The binder covered a surface of the GxxExxY protein from the Microgenomates group made up of an exposed strand near the C terminus and the helices on either side of it. A minibinder of 93 residues, it paired its first strand with that target strand and laid its fourth helix along the target's N-terminal helical region.

Target sequence: MKNQQSDKILYKELSYQIVGALFDAFKSLGSNYQEKYCQRAVEIFLIKRKIPFKREVPVKIAIDNNLIGRHFLDFLISDSVILELKKGNKDNMSDVKQVLMYLKTTGLKLGILAYFGSNGVTYKRIINSDSRHSQMNS

Starting binder sequence: MAEKIKQIIYDLGKAALKKKHPELSDKEIEKYANQFVEMMLNDVDIIKPDGTSLSGGEYIEELAKLGLESKETKDFLEEASLMAEEMADRQVR

The predicted pose of the binder on its target:
Amino acid sequence: MKNQQSDKILYKELSYQIVGALFDAFKSLGSNYQEKYCQRAVEIFLIKRKIPFKREVPVKIAIDNNLIGRHFLDFLISDSVILELKKGNKDNMSDVKQVLMYLKTTGLKLGILAYFGSNGVTYKRIINSDSRHSQMNS
Amino acid sequence: MAEKIKQIIYDLGKAALKKKHPELSDKEIEKYANQFVEMMLNDVDIIKPDGTSLSGGEYIEELAKLGLESKETKDFLEEASLMAEEMADRQVR
Repeated sequence: MKNQQSDKILYKELSYQIVGALFDAFKSLGSNYQEKYCQRAVEIFLIKRKIPFKREVPVKIAIDNNLIGRHFLDFLISDSVILELKKGNKDNMSDVKQVLMYLKTTGLKLGILAYFGSNGVTYKRIINSDSRHSQMNS
Repeated sequence: MAEKIKQIIYDLGKAALKKKHPELSDKEIEKYANQFVEMMLNDVDIIKPDGTSLSGGEYIEELAKLGLESKETKDFLEEASLMAEEMADRQVR
């Protein structure tokens, strides 16, 4: 329904608020909790910011239209941004490849991969340059 | 040309820092702006139209071959501008 040109501007505002929610969650929870509690804390701060989201959204894995399995997104935020949360540091390429696969499969433009470490939150931005932006300009 | 793109990223970081934190000294601003360049090199991943993925640092080397006026370079610098604002608001101190 929304104009895809406005999605570029919305991603700027939305990304800003998502990152804020990540930092709020870590500030409130600290470093001593399992990944699932980090996810629940992020839910709380997304709700406080009035940002709609879905949890555990399935992404199909297929070869030539034959389903071979499913992965589940941690968060799909405002139907626009994928957010994945991990405990630990950000040098795990398997996590990056997983989010890359999600972006390719969904056609979404932006994924945020957040790491709840012992001393704070870090995150990576994963950008699909062949996304809705390309489709709108063709 | 890669150094030109990194310099623009650095300048975006400085501008965001000066806007949000006018209390920072020039030395502090330069420190955070250098850290911001490192963030763009290491904490951004790009999926190219052909489906391959690059780190921000690898992508900047490709952008250098395309030039500052390319759509790809302009889009990447817009992402850098957003990330500079996020860094200035949330990662300084």

Every structure and outcome here was computed, with nothing measured in a lab. Each round altered the parent sequence, meaning the best binder design up to that point, and was compared with it.

The first round changed Q to L at position 91, a loop residue that rested against target F23. The change was predicted to be neutral for binding and was not kept. L91 found no lasting partner, suggesting that the glutamine's contact had contributed little.

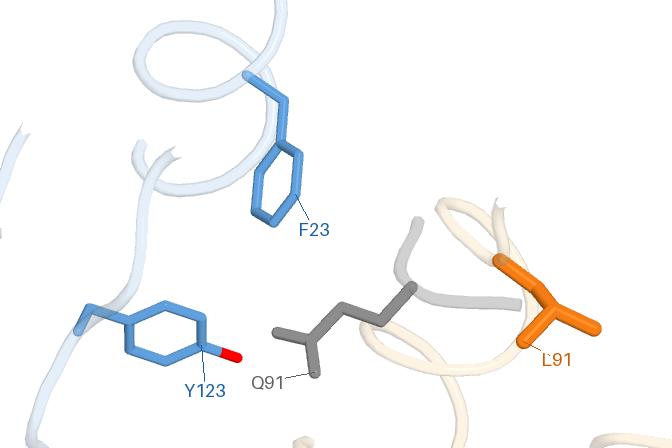
Q to L at position 91 near target F23 and Y123, with the old side chain gray, the new one orange and target residues blue. Only one of the repeated predictions is pictured each time, with dashes for its possible hydrogen bonds; the discussion ignores those that don't recur across predictions.

Next came R to F at position 90, in the fourth helix. The arginine lay against target Y16, V19, G20 and F23, hydrogen-bonded to the Y16 backbone and sat near target R49. The change left the modelled hold far tighter, and F90 entered the parent sequence. The ring covered the same largely nonpolar patch, probably suiting it better while removing repulsion from R49.

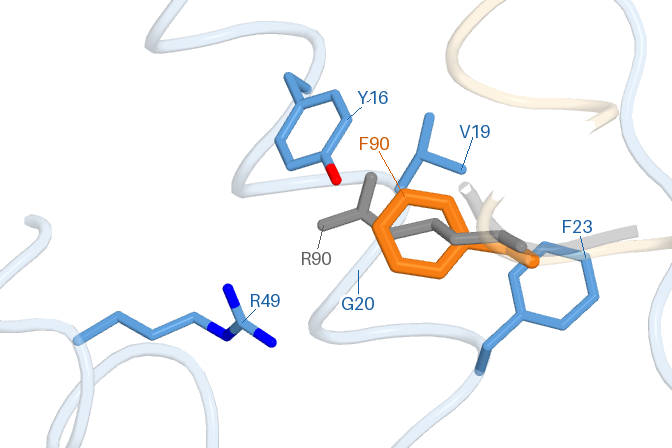
R to F at position 90, with target Y16, V19, G20, F23 and R49.

D to T at position 43 altered a loop residue that formed salt bridges with target K90 and K124 and a backbone hydrogen bond with target R125. Predicted binding was greatly diminished, so D43 stayed. The variant could not be placed reliably on the target. Losing the charge, or adding a branched side chain just before the paired strand, may have been responsible.

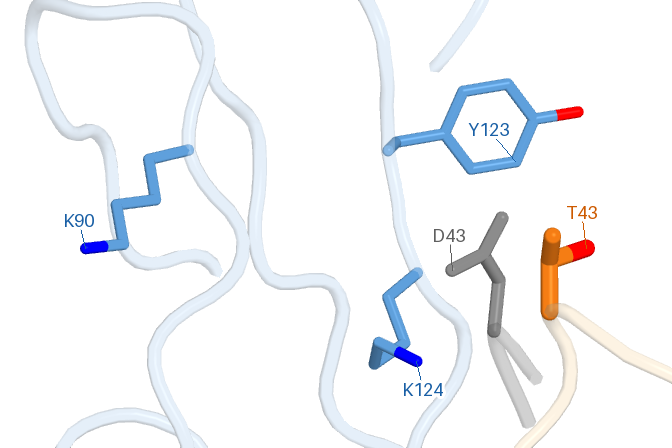
D to T at position 43, with target K90, Y123 and K124.

E to L at position 86 replaced a fourth-helix glutamate that hydrogen-bonded to target S15 and Y123, paired with R125 and touched Y16 and V19. Against the parent sequence, the prediction was better, and L86 was carried forward. Leucine nestled against target S15, Y16 and V19, while binder L82 gained contact with target Y11. Nonpolar packing here apparently outweighed the lost polar bonds.

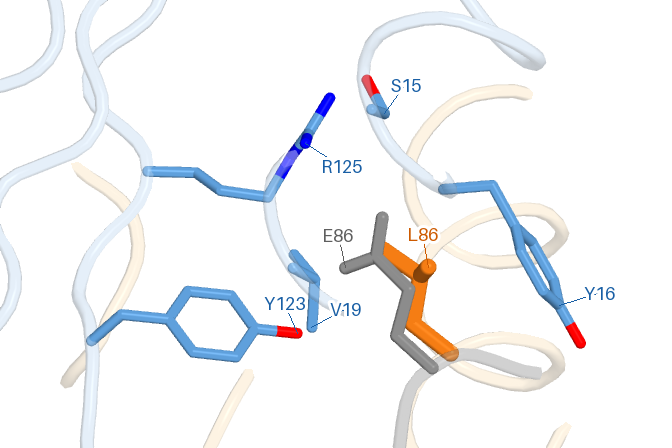
E to L at position 86, with target S15, Y16, V19, Y123 and R125.

On the same helix, E to V at position 79 replaced a glutamate that hydrogen-bonded to target Y11, touched I127 and formed a salt bridge with R125. Binding was expected to be far weaker than the parent sequence's, and E79 remained. No dependable arrangement of the complex emerged, which suggested that these polar bonds helped anchor the helix.

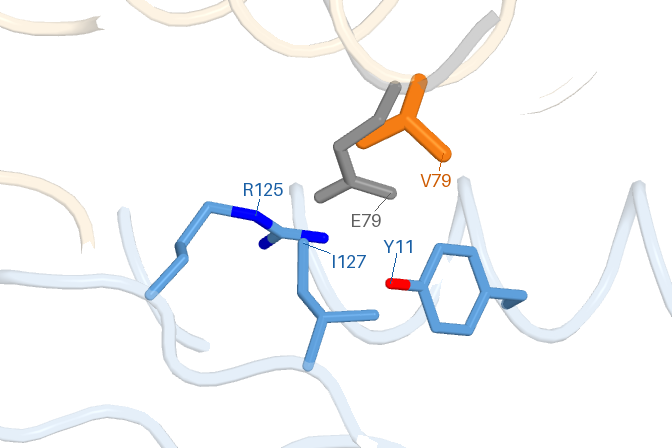
E to V at position 79, overlaid on the parent sequence's pose, with target Y11, R125 and I127.

One round combined D to N at position 43 with I to V at position 47. Binder D43 paired with target K90, while I47, in the first strand, reached target L100, L103, K104 and N128. The pair was computed to be unfavorable for binding and was dropped. Backbone hydrogen bonds survived, but N43 lacked the salt bridge, and V47 lost target L103 and K104 while gaining I127. Either change could have carried the cost.

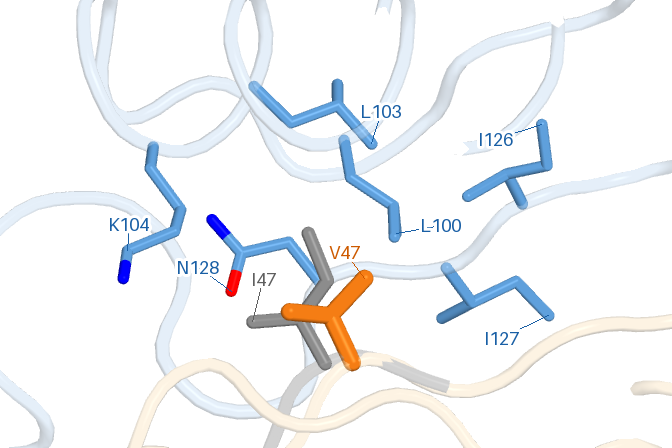
I to V at position 47, with target L100, L103, K104, I127 and N128.

D to G at position 45 came with L to F at position 86. In the first strand, D45 touched target I126 and bonded through its backbone to R125 and I127; L86 met target S15, Y16 and V19. The changes left the predicted hold looser, and neither was retained. G45 kept the backbone bonds but lost I126. F86 kept leucine's partners, though binder L82 lost target Y11. A more flexible strand or a crowded helix could explain the result.

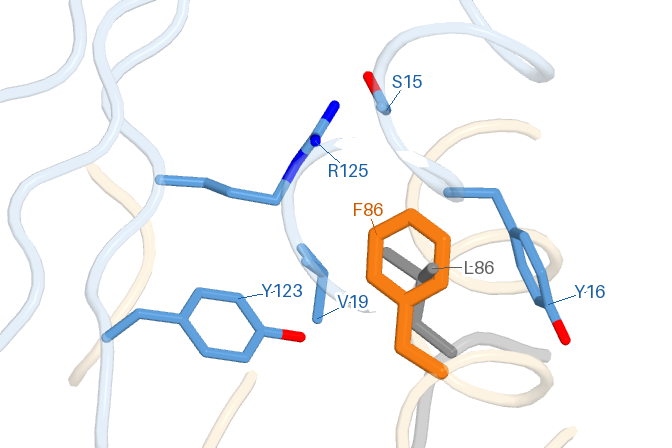
L to F at position 86, with target S15, Y16, V19, Y123 and R125.

I to T at position 47 was examined alongside G to D at position 51. I47 contacted target L100, L103, K104 and N128, and the backbone of G51, in the second strand, hydrogen-bonded to target K104. Modelled binding was sharply diminished, so the parent sequence stood. D51 formed a salt bridge with K104, but T47 lost L103 and N128, and binder S53 lost L100. The new charge pair probably could not offset the thinner packing.

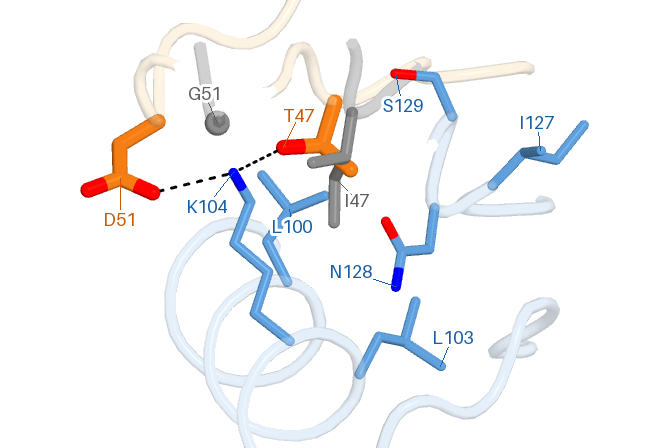
I to T at position 47 and G to D at position 51, with target L100, L103, K104 and N128.

F to M at position 90 exchanged the ring lying on target Y16, V19, G20 and F23 for a flexible chain. Relative to the parent sequence, the prediction was worse, and F90 stayed. Methionine reached the same residues, so the contacts alone did not explain the drop. A flat, rigid ring may have fitted the patch more closely.

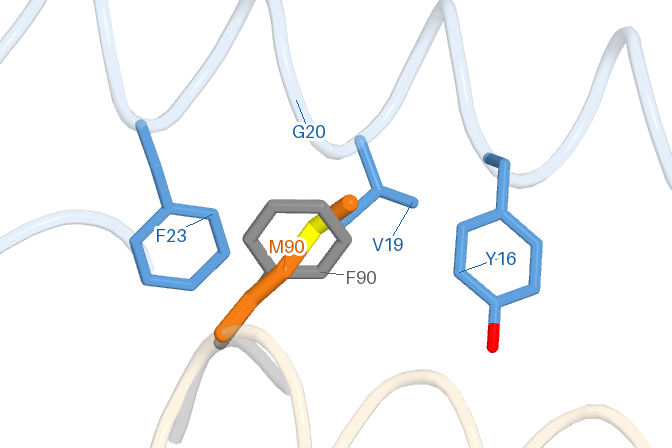
F to M at position 90, with target Y16, V19, G20 and F23.

L to V at position 82 was paired with D to E at position 89, both in the fourth helix. L82 leaned on target Y11 and K12, and D89 hydrogen-bonded to target Y16. Expected binding was much weaker, and both changes were discarded. Binder V82 and E79 no longer packed against Y11, and E89 touched Y16 without the hydrogen bond. Either loss may have mattered, despite a new salt bridge from binder E85 to target K12.

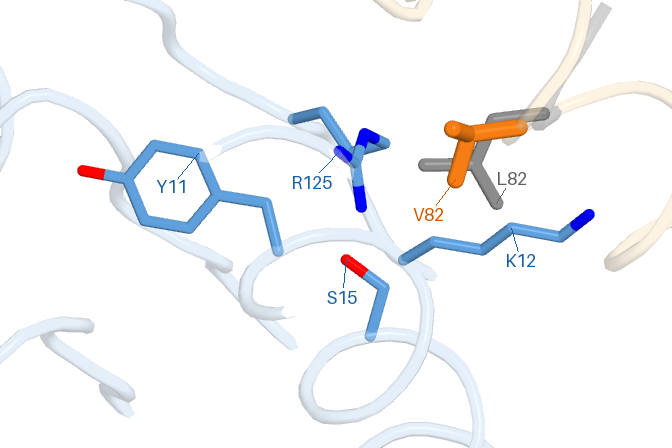
L to V at position 82, with target Y11, K12, S15 and R125.

G to W at position 51 put a large ring where only the backbone had bonded to target K104. It was neutral for predicted binding and was not adopted. W51 spread over target L100, L103, K104 and N128, but binder I47 shifted from K104 and N128 to target I126 and I127, and binder S53 lost L100. The ring seemed mostly to take over its neighbors' contacts.

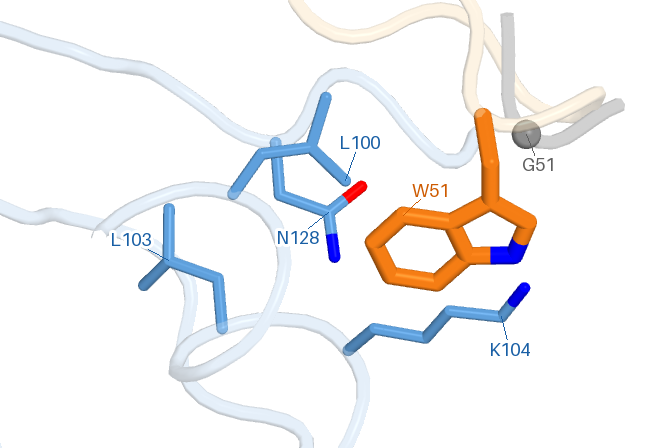
G to W at position 51, with target L100, L103, K104 and N128.

Another round joined G to F at position 51, beside target K104, with F to T at position 90, over target Y16, V19, G20 and F23. This left the computed hold far looser, and the parent sequence was unchanged. The binder had no reliable placement. Since position 51 had tolerated tryptophan, losing the F90 ring was the likelier cause, though neither change was tested alone.

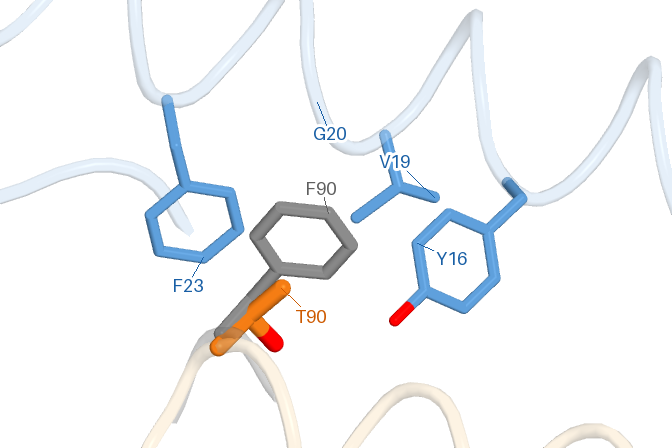
F to T at position 90, overlaid on the parent sequence's pose, with target Y16, V19, G20 and F23.

G to E at position 51 and L to A at position 86 were examined together. G51 bonded to target K104, and L86 covered target S15, Y16 and V19. Predicted binding was greatly diminished, and the pair was set aside. The modelled complex was too uncertain to show contacts. Alanine may have been too small to replace leucine, but an effect of E51 could not be excluded.

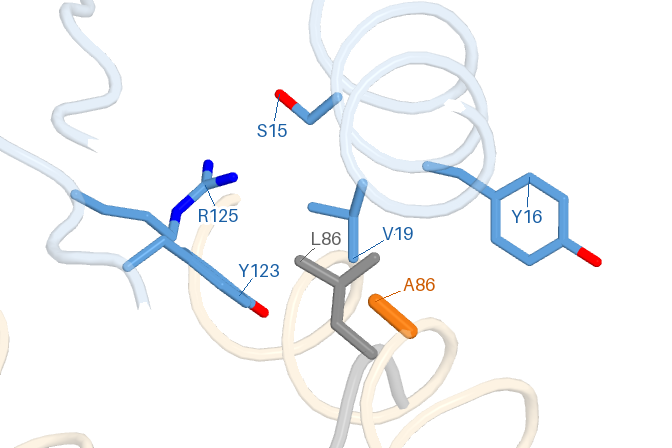
L to A at position 86, with target S15, Y16, V19, Y123 and R125.

D to Y at position 45 accompanied D to S at position 89. D45 touched target I126 within the strand pairing, and D89 hydrogen-bonded to target Y16. Compared with the parent sequence, the prediction was better, and both were carried forward. Y45 kept the backbone bonds and I126 while reaching target M93 and V96. S89 preserved the bond to Y16, and binder D43 gained a salt bridge with target K124. The tyrosine's added nonpolar contact was a plausible reason, although its share could not be separated from the serine's.

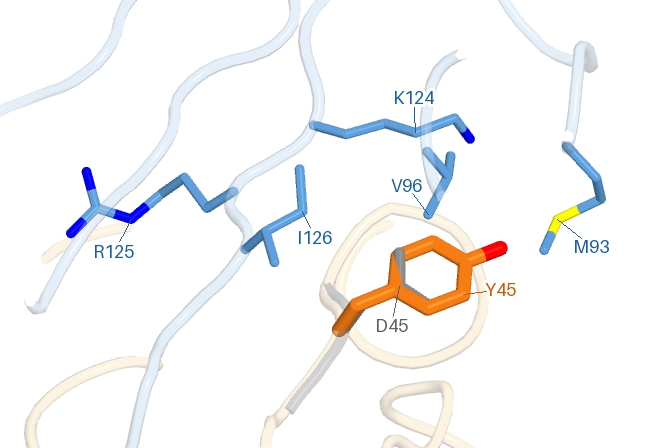
D to Y at position 45, with target M93, V96, K124, R125 and I126.

M to A at position 83 was combined with L to R at position 86. In the fourth helix, M83 rested on target R125, and L86 on target Y16 and V19. Binding was expected to be far weaker, so neither was kept. A83 made no lasting contact, and binder L82 lost target Y11. R86 hydrogen-bonded to target Y123 but brought a positive charge next to R125. Repulsion and lost packing may both have contributed.

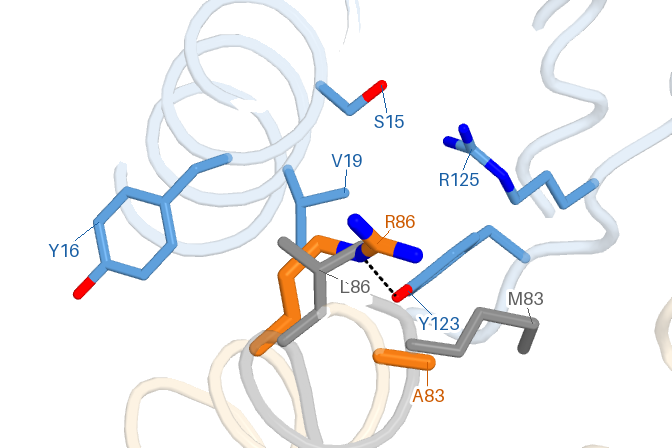
L to R at position 86 and M to A at position 83, with target Y16, V19, Y123 and R125.

E to R at position 79 reversed the charge of the residue contacting target Y11, R125 and I127. It was predicted to be highly unfavorable for binding and was rejected. As with valine, no trustworthy placement emerged, consistent with a preference for an acidic partner beside R125.

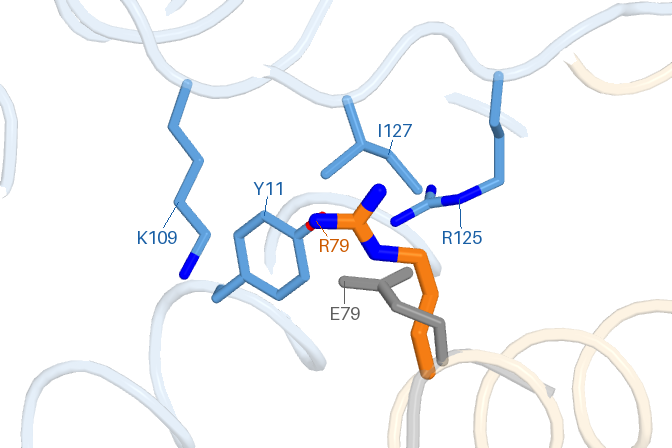
E to R at position 79, overlaid on the parent sequence's pose, with target Y11, K109, R125 and I127.

The best design overall carried Y45, L86, S89 and F90. Its interface was modelled with confidence, and its predicted binding was far better than the starting design's.

Final binder sequence: MAEKIKQIIYDLGKAALKKKHPELSDKEIEKYANQFVEMMLNDVYIIKPDGTSLSGGEYIEELAKLGLESKETKDFLEEASLMAELMASFQVR

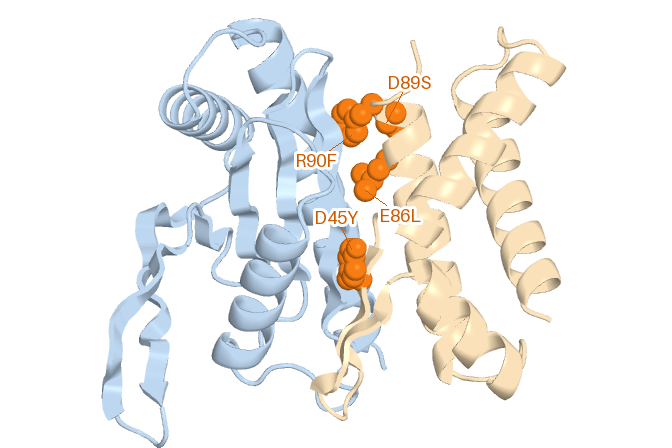
The whole final complex, with the target pale blue, the binder pale orange and side chains that differ from the start as orange spheres.

For this target, the predictions favored a binder whose backbone at positions 43, 45 and 47 paired with target R125, I127 and S129. Along that stretch they favored aspartate at 43 near the target's lysines and, judging from paired changes, tyrosine at 45 toward target M93 and V96 and isoleucine at 47 against target L100 and L103. Position 51 accepted tryptophan without benefit, and leucine at 91 made little difference.

On the binder's helix, the predictions favored an aromatic ring at 90 and a medium-sized nonpolar side chain at 86, over the patch around target Y16 and V19, with glutamate at 79 facing target Y11 and R125. Less directly, they supported leucine at 82, methionine at 83 and a short hydrogen-bonding residue at 89. They argued against removing the acids at 43 and 79, placing positive charge near target R125 or R49, and shrinking the side chains at 47, 86 or 90.